# Mutational analysis of a minibinder designed against SarR

SarR is a bacterial transcriptional regulator of the helix-turn-helix family.

Target sequence: MSKINDINDLVNATFQVKKFFRDTKKKFNLNYEEIYILNHILRSESNEISSKEIAKCSEFKPYYLTKALQKLKDLKLLSKKRSLQDERTVIVYVTDTQKANIQKLISELEEYIKN

The starting design was a helical minibinder of 93 residues.

Starting sequence: NEIRRILRRFAREAIEIVGRQMGLEPQFAAAAEELIEELVELFAAEEGERERMDAIQDRLEEILRENGIEDPDEALSLLFQEMFQARDEAANQ

This is the structural model for those sequences.
Amino acid sequence: MSKINDINDLVNATFQVKKFFRDTKKKFNLNYEEIYILNHILRSESNEISSKEIAKCSEFKPYYLTKALQKLKDLKLLSKKRSLQDERTVIVYVTDTQKANIQKLISELEEYIKN
Amino acid sequence: NEIRRILRRFAREAIEIVGRQMGLEPQFAAAAEELIEELVELFAAEEGERERMDAIQDRLEEILRENGIEDPDEALSLLFQEMFQARDEAANQ
Repeated sequence: MSKINDINDLVNATFQVKKFFRDTKKKFNLNYEEIYILNHILRSESNEISSKEIAKCSEFKPYYLTKALQKLKDLKLLSKKRSLQDERTVIVYVTDTQKANIQKLISELEEYIKN
Repeated sequence: NEIRRILRRFAREAIEIVGRQMGLEPQFAAAAEELIEELVELFAAEEGERERMDAIQDRLEEILRENGIEDPDEALSLLFQEMFQARDEAANQ
């Protein structure tokens, strides 16, 4: 967990976060919700995650989550299907190739943390 | 304008599809006019209008609850998915 002990730490950390998302939006055309989802998928041990789980962990309102998932699907970084147990539940899933592509993309994004 | 007319058509279709999927056709039909107006406003909103988009989503939840739909997040997720699907299909034609 980052340590922010005074106003200077807070301002510097805030500046770095803003710079990161500005630069990565410009370079990769990805926003916070999209990057969050990619990172969550990469850190999951499973290649399938319910959209309900992502919503619970992220606390994104439904519109933002659905829009971000749709964009990532359009970019072919993930796929969507309906649950066999409950067709109202959307399952996000990735092939091994897609997960490798996500890993590569996250690695590229992480280069912008050190700049 | 023409964009809002198209969005109203997508919203109407999404409401019919989701109402059937959830087995709540009467509840969705009762809510339809209010849902359509808010869905159109949400999908027409500019990306920088986060406060407005948040308020519209809250209003959509309220409309659903007032009409007997007790898990509005599930309903909204399905409605939004149908709206995006309809837009993609129209764009591919």

The site on SarR comprised the loop residue K61, a helix running from P62 through Y63, Y64 and T66 to D74, and a largely basic stretch of strand and loop from K80 to V90. The binder approached it mainly with helices 3 and 4. All structures and effects on binding described here were computational predictions, not measurements.

Each candidate was made from, and compared with, the best design so far, called the parent. Residues are the binder's unless marked as belonging to SarR or the target.

## S77K and D88Y

With S77K and D88Y, both in helix 4, predicted affinity was about unchanged. The lysine reached further than serine, hydrogen bonding to target S51 and lying against P62 and L65. The tyrosine removed a like charge near target D74 but gave up a hydrogen bond to Q70, while binder E74 lost its salt bridge to target R88. Gains and losses may have cancelled, and the parent was retained.

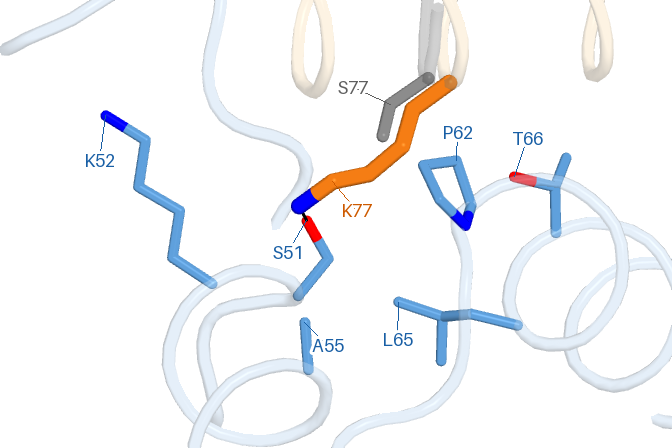
S77K near target S51, P62 and L65, with the old side chain gray, the new one orange and target residues blue. In every panel, a dashed line is a polar contact in that particular model; only those that persist from model to model count as bonds in the text.

## L42A and F84M

Combining L42A in helix 2 with F84M in helix 4 made the modelled interaction much weaker. Alanine no longer reached target Y63. Methionine still met target Y63, T66 and K67, but not Q70. Both mutations thinned the nonpolar cover around that exposed tyrosine, a plausible cause of the decline.

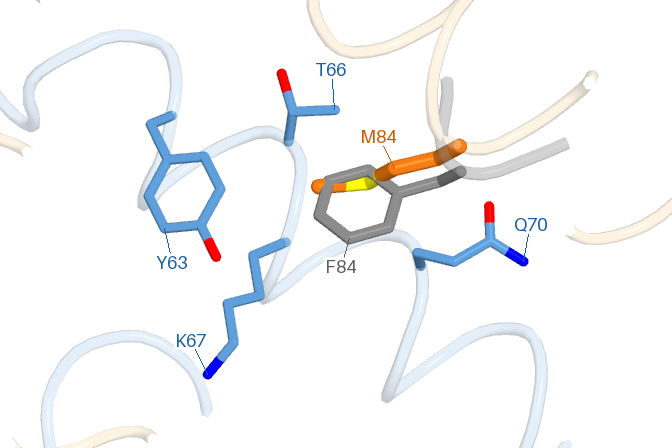
F84M beside target Y63, T66, K67 and Q70.

## I17R and D73Y

Predicted affinity rose with I17R and D73Y. Position 17, in helix 1, made no consistent target contact in either form. In helix 4, D73 had met only target P62, whereas tyrosine spread across A55, K61, P62 and L65 and hydrogen bonded to the F60 backbone. An aromatic ring with a polar tip suits such a mostly nonpolar patch, making D73Y the likelier contributor, although it was not tested alone. This candidate became the parent.

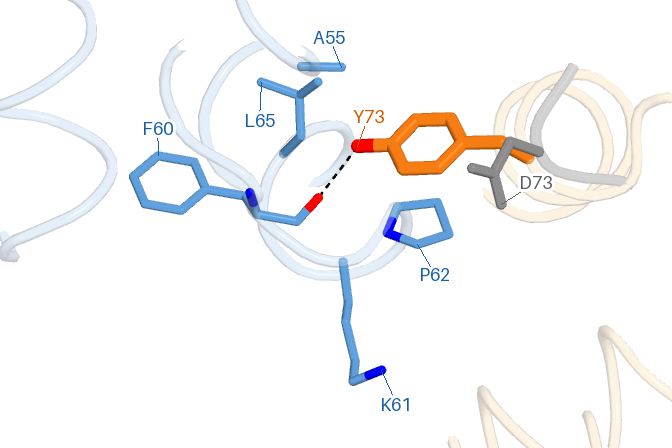
D73Y among target A55, F60, K61, P62 and L65.

## D54Y and E74M

The candidate carrying D54Y and E74M scored below its parent. In helix 3, tyrosine stayed against target K61 and Y64 but lost the aspartate's hydrogen bond to Y64. In helix 4, methionine lay against target R88 and T89, avoiding the like charge of D86 but forfeiting the R88 salt bridge. Nonpolar contact apparently did not replace these polar bonds.

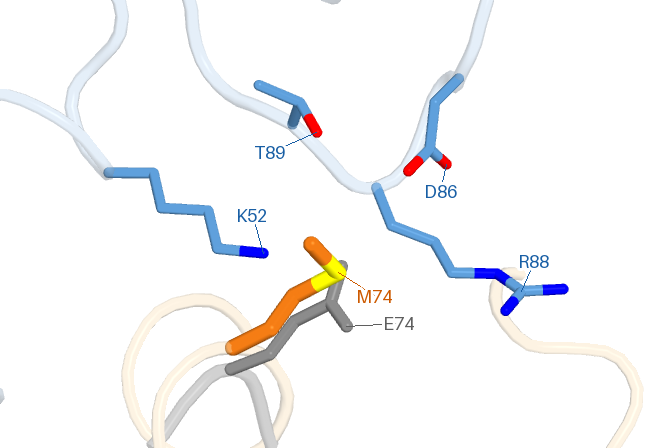
E74M near target D86, R88 and T89.

## E47L and L76M

Predicted affinity fell sharply with E47L and L76M. In the parent, the loop residue E47 had no stable target contact, and L76 in helix 4 rested against target P62. The candidate could not be placed reliably on SarR, so no contacts were available to explain the result.

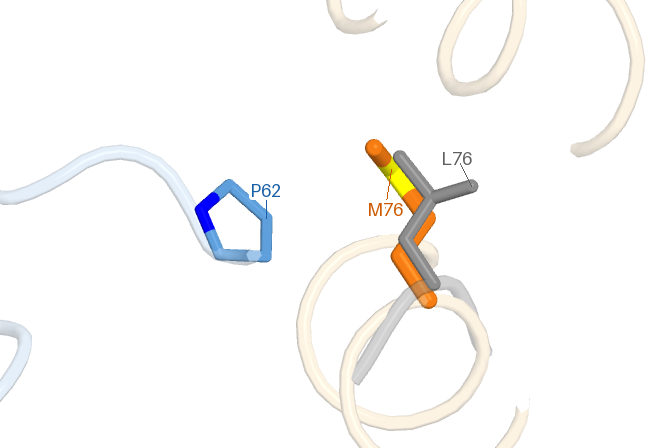
L76M and target P62.

## D54E and E74Q

D54E and E74Q weakened the modelled interaction. Glutamate preserved the charge at position 54 but not the hydrogen bond to target Y64, suggesting that side-chain length mattered. Glutamine exchanged the salt bridge with target R88 for a hydrogen bond to its backbone. As with D54Y and E74M, R50 also lost its backbone hydrogen bond with target Y64.

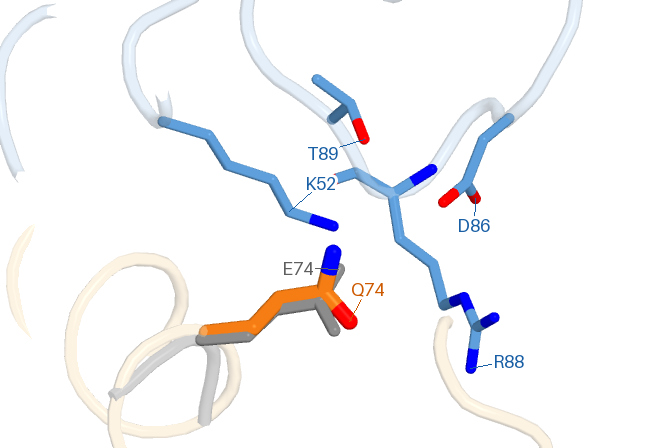
E74Q near target D86, R88 and T89.

## Q21E and F43Y

Q21E in helix 1 and F43Y in helix 2 left predicted affinity essentially level. Q21 had only grazed target R82 and E87, and glutamate formed a salt bridge with R82. Tyrosine met target Y63 as phenylalanine had. Q81 lost a hydrogen bond to target K80, perhaps offsetting the new charge pair, and neither mutation was kept.

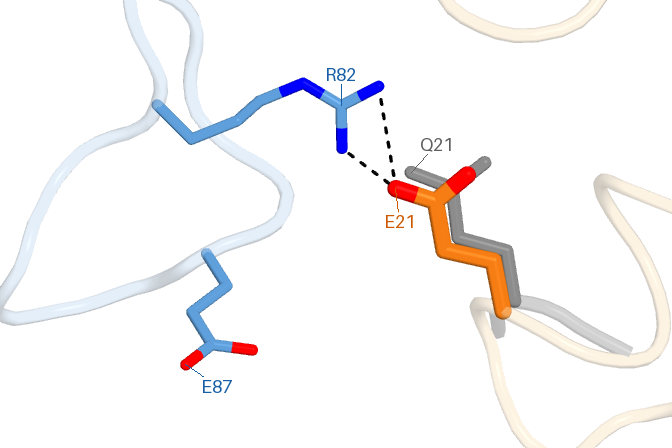
Q21E beside target R82 and E87.

## Q57D and D88P

Predicted affinity was lower with Q57D and D88P. The shorter residue at position 57, in helix 3, kept a hydrogen bond to the target Y63 backbone but shifted its other contact from Y63 to P62. Proline removed the like charge near target D74, yet made no lasting contact and may have disturbed helix 4. Binder D54 and Y73 also lost their hydrogen bonds to SarR.

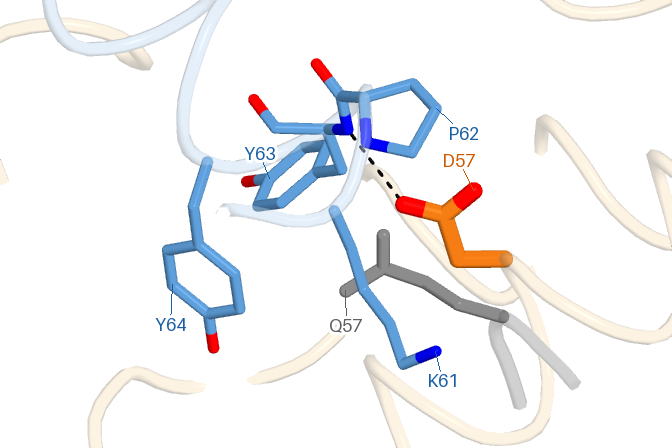
Q57D among target K61, P62, Y63 and Y64.

## R50Y and F84D

R50Y and F84D together lowered predicted affinity. Tyrosine in helix 3 preserved the arginine's contacts with target Y64 but could not form its salt bridge to E33. Aspartate paired with target K67 and touched Q70, abandoning the phenylalanine's contacts with Y63 and T66. The new charge pair seemed a poor exchange for that aromatic surface, although either mutation could have contributed.

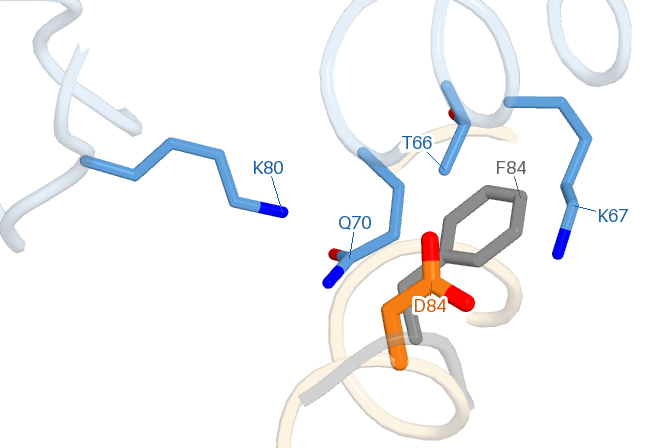
F84D near target T66, K67 and Q70, with the old binder laid onto the new pose.

## D58T and L76F

The modelled interaction became much weaker with D58T and L76F. Threonine in helix 3 lost the salt bridge to target K61, while phenylalanine remained against P62. R50 lost its hold on target E33 and Y64, and E49 engaged Y63 and K67. The binder appeared to have shifted, possibly to accommodate the bulkier ring.

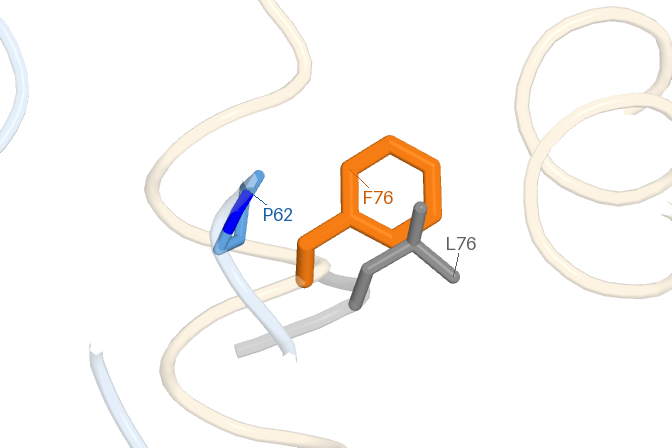
L76F against target P62.

## R50H and L78D

The candidate with R50H and L78D scored about level with the parent and was not adopted. Histidine lost the salt bridge to target E33 and only brushed Y64. In helix 4, aspartate turned a marginal contact with target R82 into a salt bridge. Either this compensated, or the R50 contacts mattered less than they appeared to.

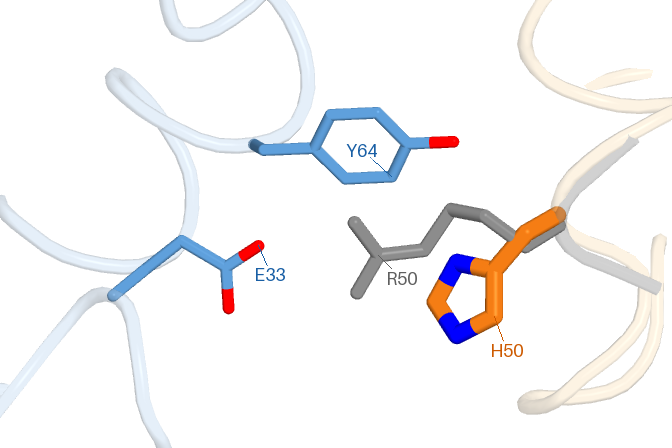
R50H near target E33 and Y64.

## Q57V and Y73V

Q57V and Y73V brought a large fall in predicted affinity. Valine at position 57 lost contact with target K61 and could not hydrogen bond to the Y63 backbone. At position 73, it gave up the tyrosine's broad footprint and only skimmed target P62. Both sides of the target K61–Y63 segment were thus loosened at once, which may explain the size of the fall.

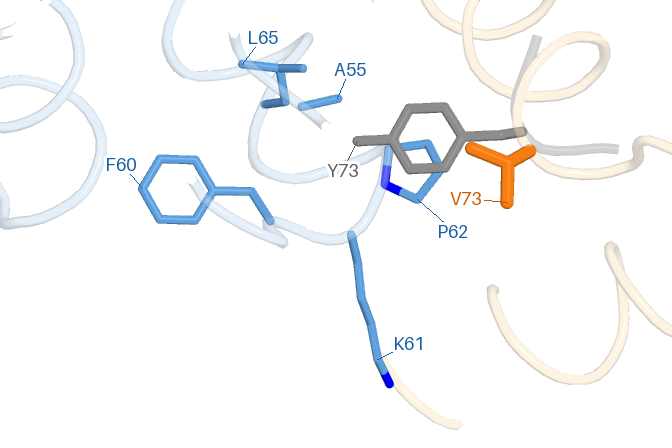
Y73V near target A55, F60, K61, P62 and L65.

## D54L and Y73M

With D54L and Y73M, the candidate scored far below the parent. Leucine stayed against target K61 and Y64 but, like the earlier replacements of D54, made no hydrogen bond to Y64. Methionine retained only target P62 from the tyrosine's patch. D58 also lost its salt bridge to target K61, again suggesting a looser hold on this segment.

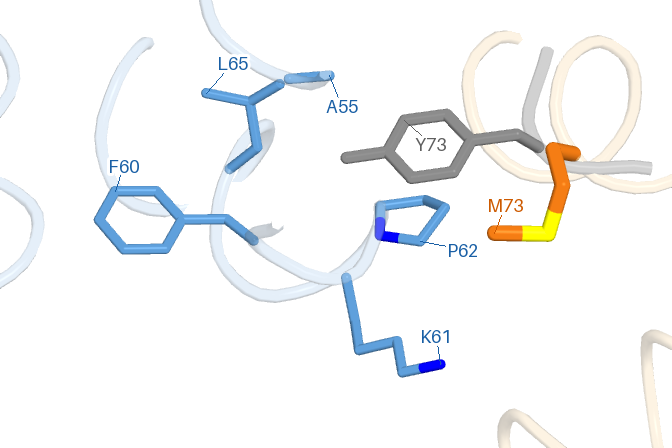
Y73M near target A55, F60, K61, P62 and L65.

## L76A and F80R

Predicted affinity dropped steeply with L76A and F80R, a helical turn apart in helix 4. Alanine no longer reached target P62. F80 had covered target P62, Y63 and T66, whereas arginine met only Y63, and both Q57 and D58 lost their polar bonds to SarR. Placing a positive charge in this nonpolar cluster, on a lysine-rich target, was probably unfavorable.

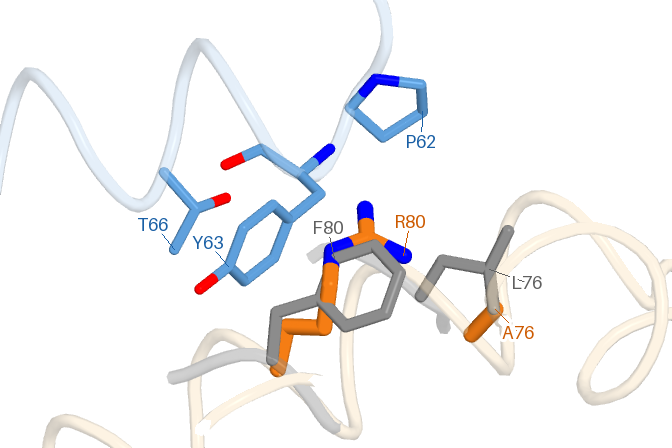
F80R and L76A beside target P62, Y63 and T66.

## Q21L and Q81E

Q21L and Q81E strengthened the modelled interaction. Leucine remained peripheral, just brushing target R82, E87 and R88. In helix 4, glutamate converted a hydrogen bond with target K80 into a salt bridge and also lay against V90, while binder E82 regained a salt bridge to target R82. Charge complementarity with this basic strand was a plausible explanation, although the mutations were not separated. Both were carried into the new parent.

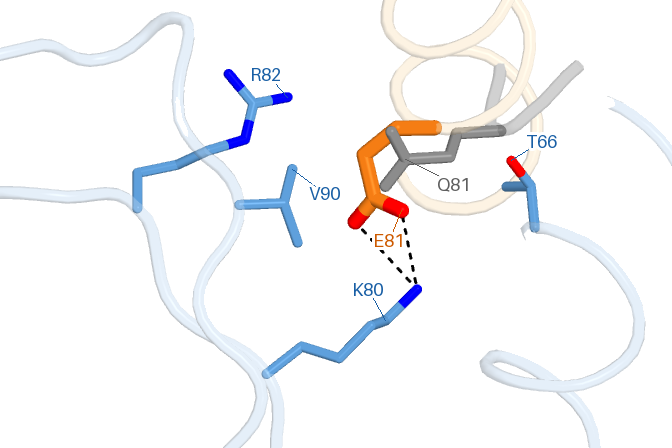
Q81E near target K80, R82 and V90.

## L21N and R87V

Predicted affinity was lower after L21N and R87V. Asparagine made the same glancing contacts with target R82, E87 and R88 as leucine, and position 87 in helix 4 had no consistent partner before or after. E81 lost contact with target V90, and M53 with target Y63, but the mutated residues' own contacts did not explain the outcome.

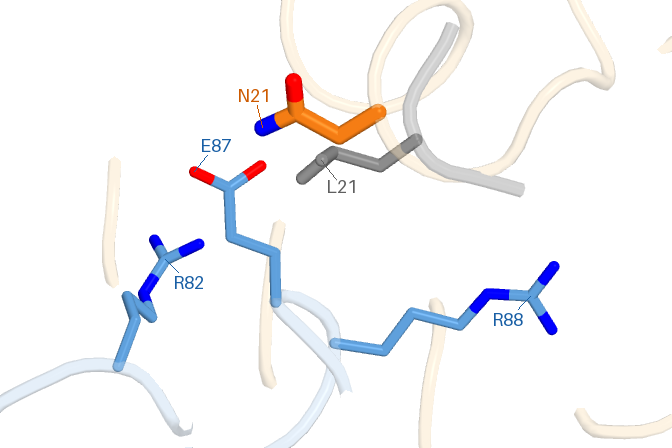
L21N near target R82, E87 and R88.

## L78Y and E82Y

The helix 4 mutations L78Y and E82Y reduced predicted affinity. L78 had rested against target R88, and tyrosine extended this to R82 and V90, with hydrogen bonds to the backbone of E87, R88 and T89. At position 82, however, tyrosine lost the salt bridge and scarcely reached target R82. A wider footprint apparently did not make up for the missing charge pair and other lost contacts.

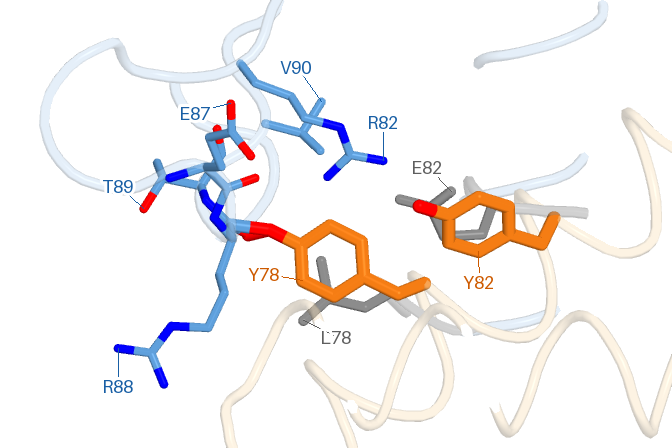
L78Y and E82Y beside target R82, E87, R88, T89 and V90.

## D58E and L76G

D58E and L76G made little difference to predicted affinity, and the parent stood. Glutamate lost the salt bridge to target K61, and glycine lost contact with P62. Neither interaction was therefore indispensable in this parent. The large falls seen with other residues at position 76 may have reflected added bulk or, for alanine, the accompanying F80R.

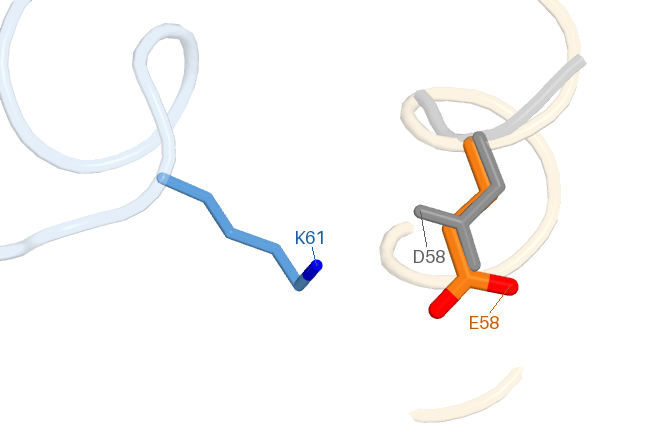
D58E near target K61.

## Y73V and Q85E

Y73V with Q85E scored about the same as the parent and was not kept. Valine again lost the contacts with target A55, F60 and K61 and only grazed P62. In helix 4, glutamate turned a hydrogen bond to target R82 into a salt bridge. That gain may have offset the loss, or Q57V may have caused much of the earlier fall with Y73V. The differing parents left this unresolved.

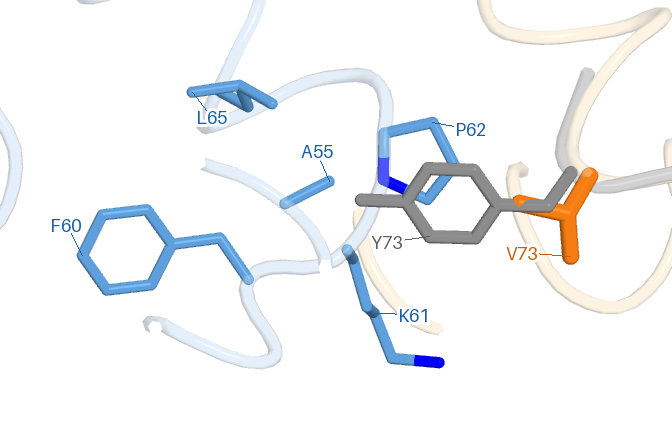
Y73V shown with target A55, F60, K61, P62 and L65.

## The resulting design

The best design carried I17R, Q21L, D73Y and Q81E. Its predicted affinity was far higher than that of the starting design, and its interface was modelled with confidence.

Final sequence: NEIRRILRRFAREAIERVGRLMGLEPQFAAAAEELIEELVELFAAEEGERERMDAIQDRLEEILRENGIEDPYEALSLLFEEMFQARDEAANQ

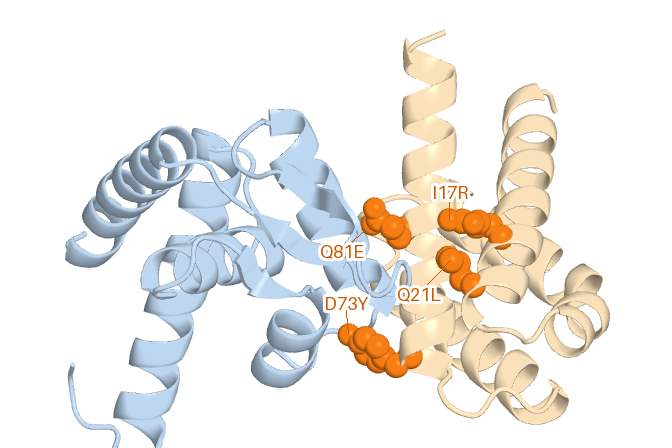
The final complex, with the target pale blue, the binder pale orange and side chains that differ from the start as orange spheres.

## What SarR asks of a binder

Because mutations were made in pairs, preferences at single positions remained inferences. The predictions favored nonpolar cover over target P62, Y63 and T66, supplied by L42, an aromatic residue at 43, F80 and F84. They also favored tyrosine at 73, spanning target A55 to P62, although valine was tolerated alongside Q85E.

In helix 3, the preference was for polar side chains of the right length: D54 to hydrogen bond with target Y64, and Q57 to reach the Y63 backbone while lying along K61. Every candidate that replaced either scored below its parent. The salt bridges from R50 and D58 appeared more negotiable.

Along helix 4, the predictions favored acidic residues facing SarR's basic strand and loop, with E74 toward target R88, E81 toward target K80 and E82 toward target R82. Additional salt bridges to target R82, from positions 21, 78 or 85, came with no net gain.

The predictions argued against putting charge at 80 or 84, thinning the cover on target Y63, enlarging position 76, placing proline in helix 4, and trading these acidic residues for uncharged ones, even when the new contacts looked more extensive.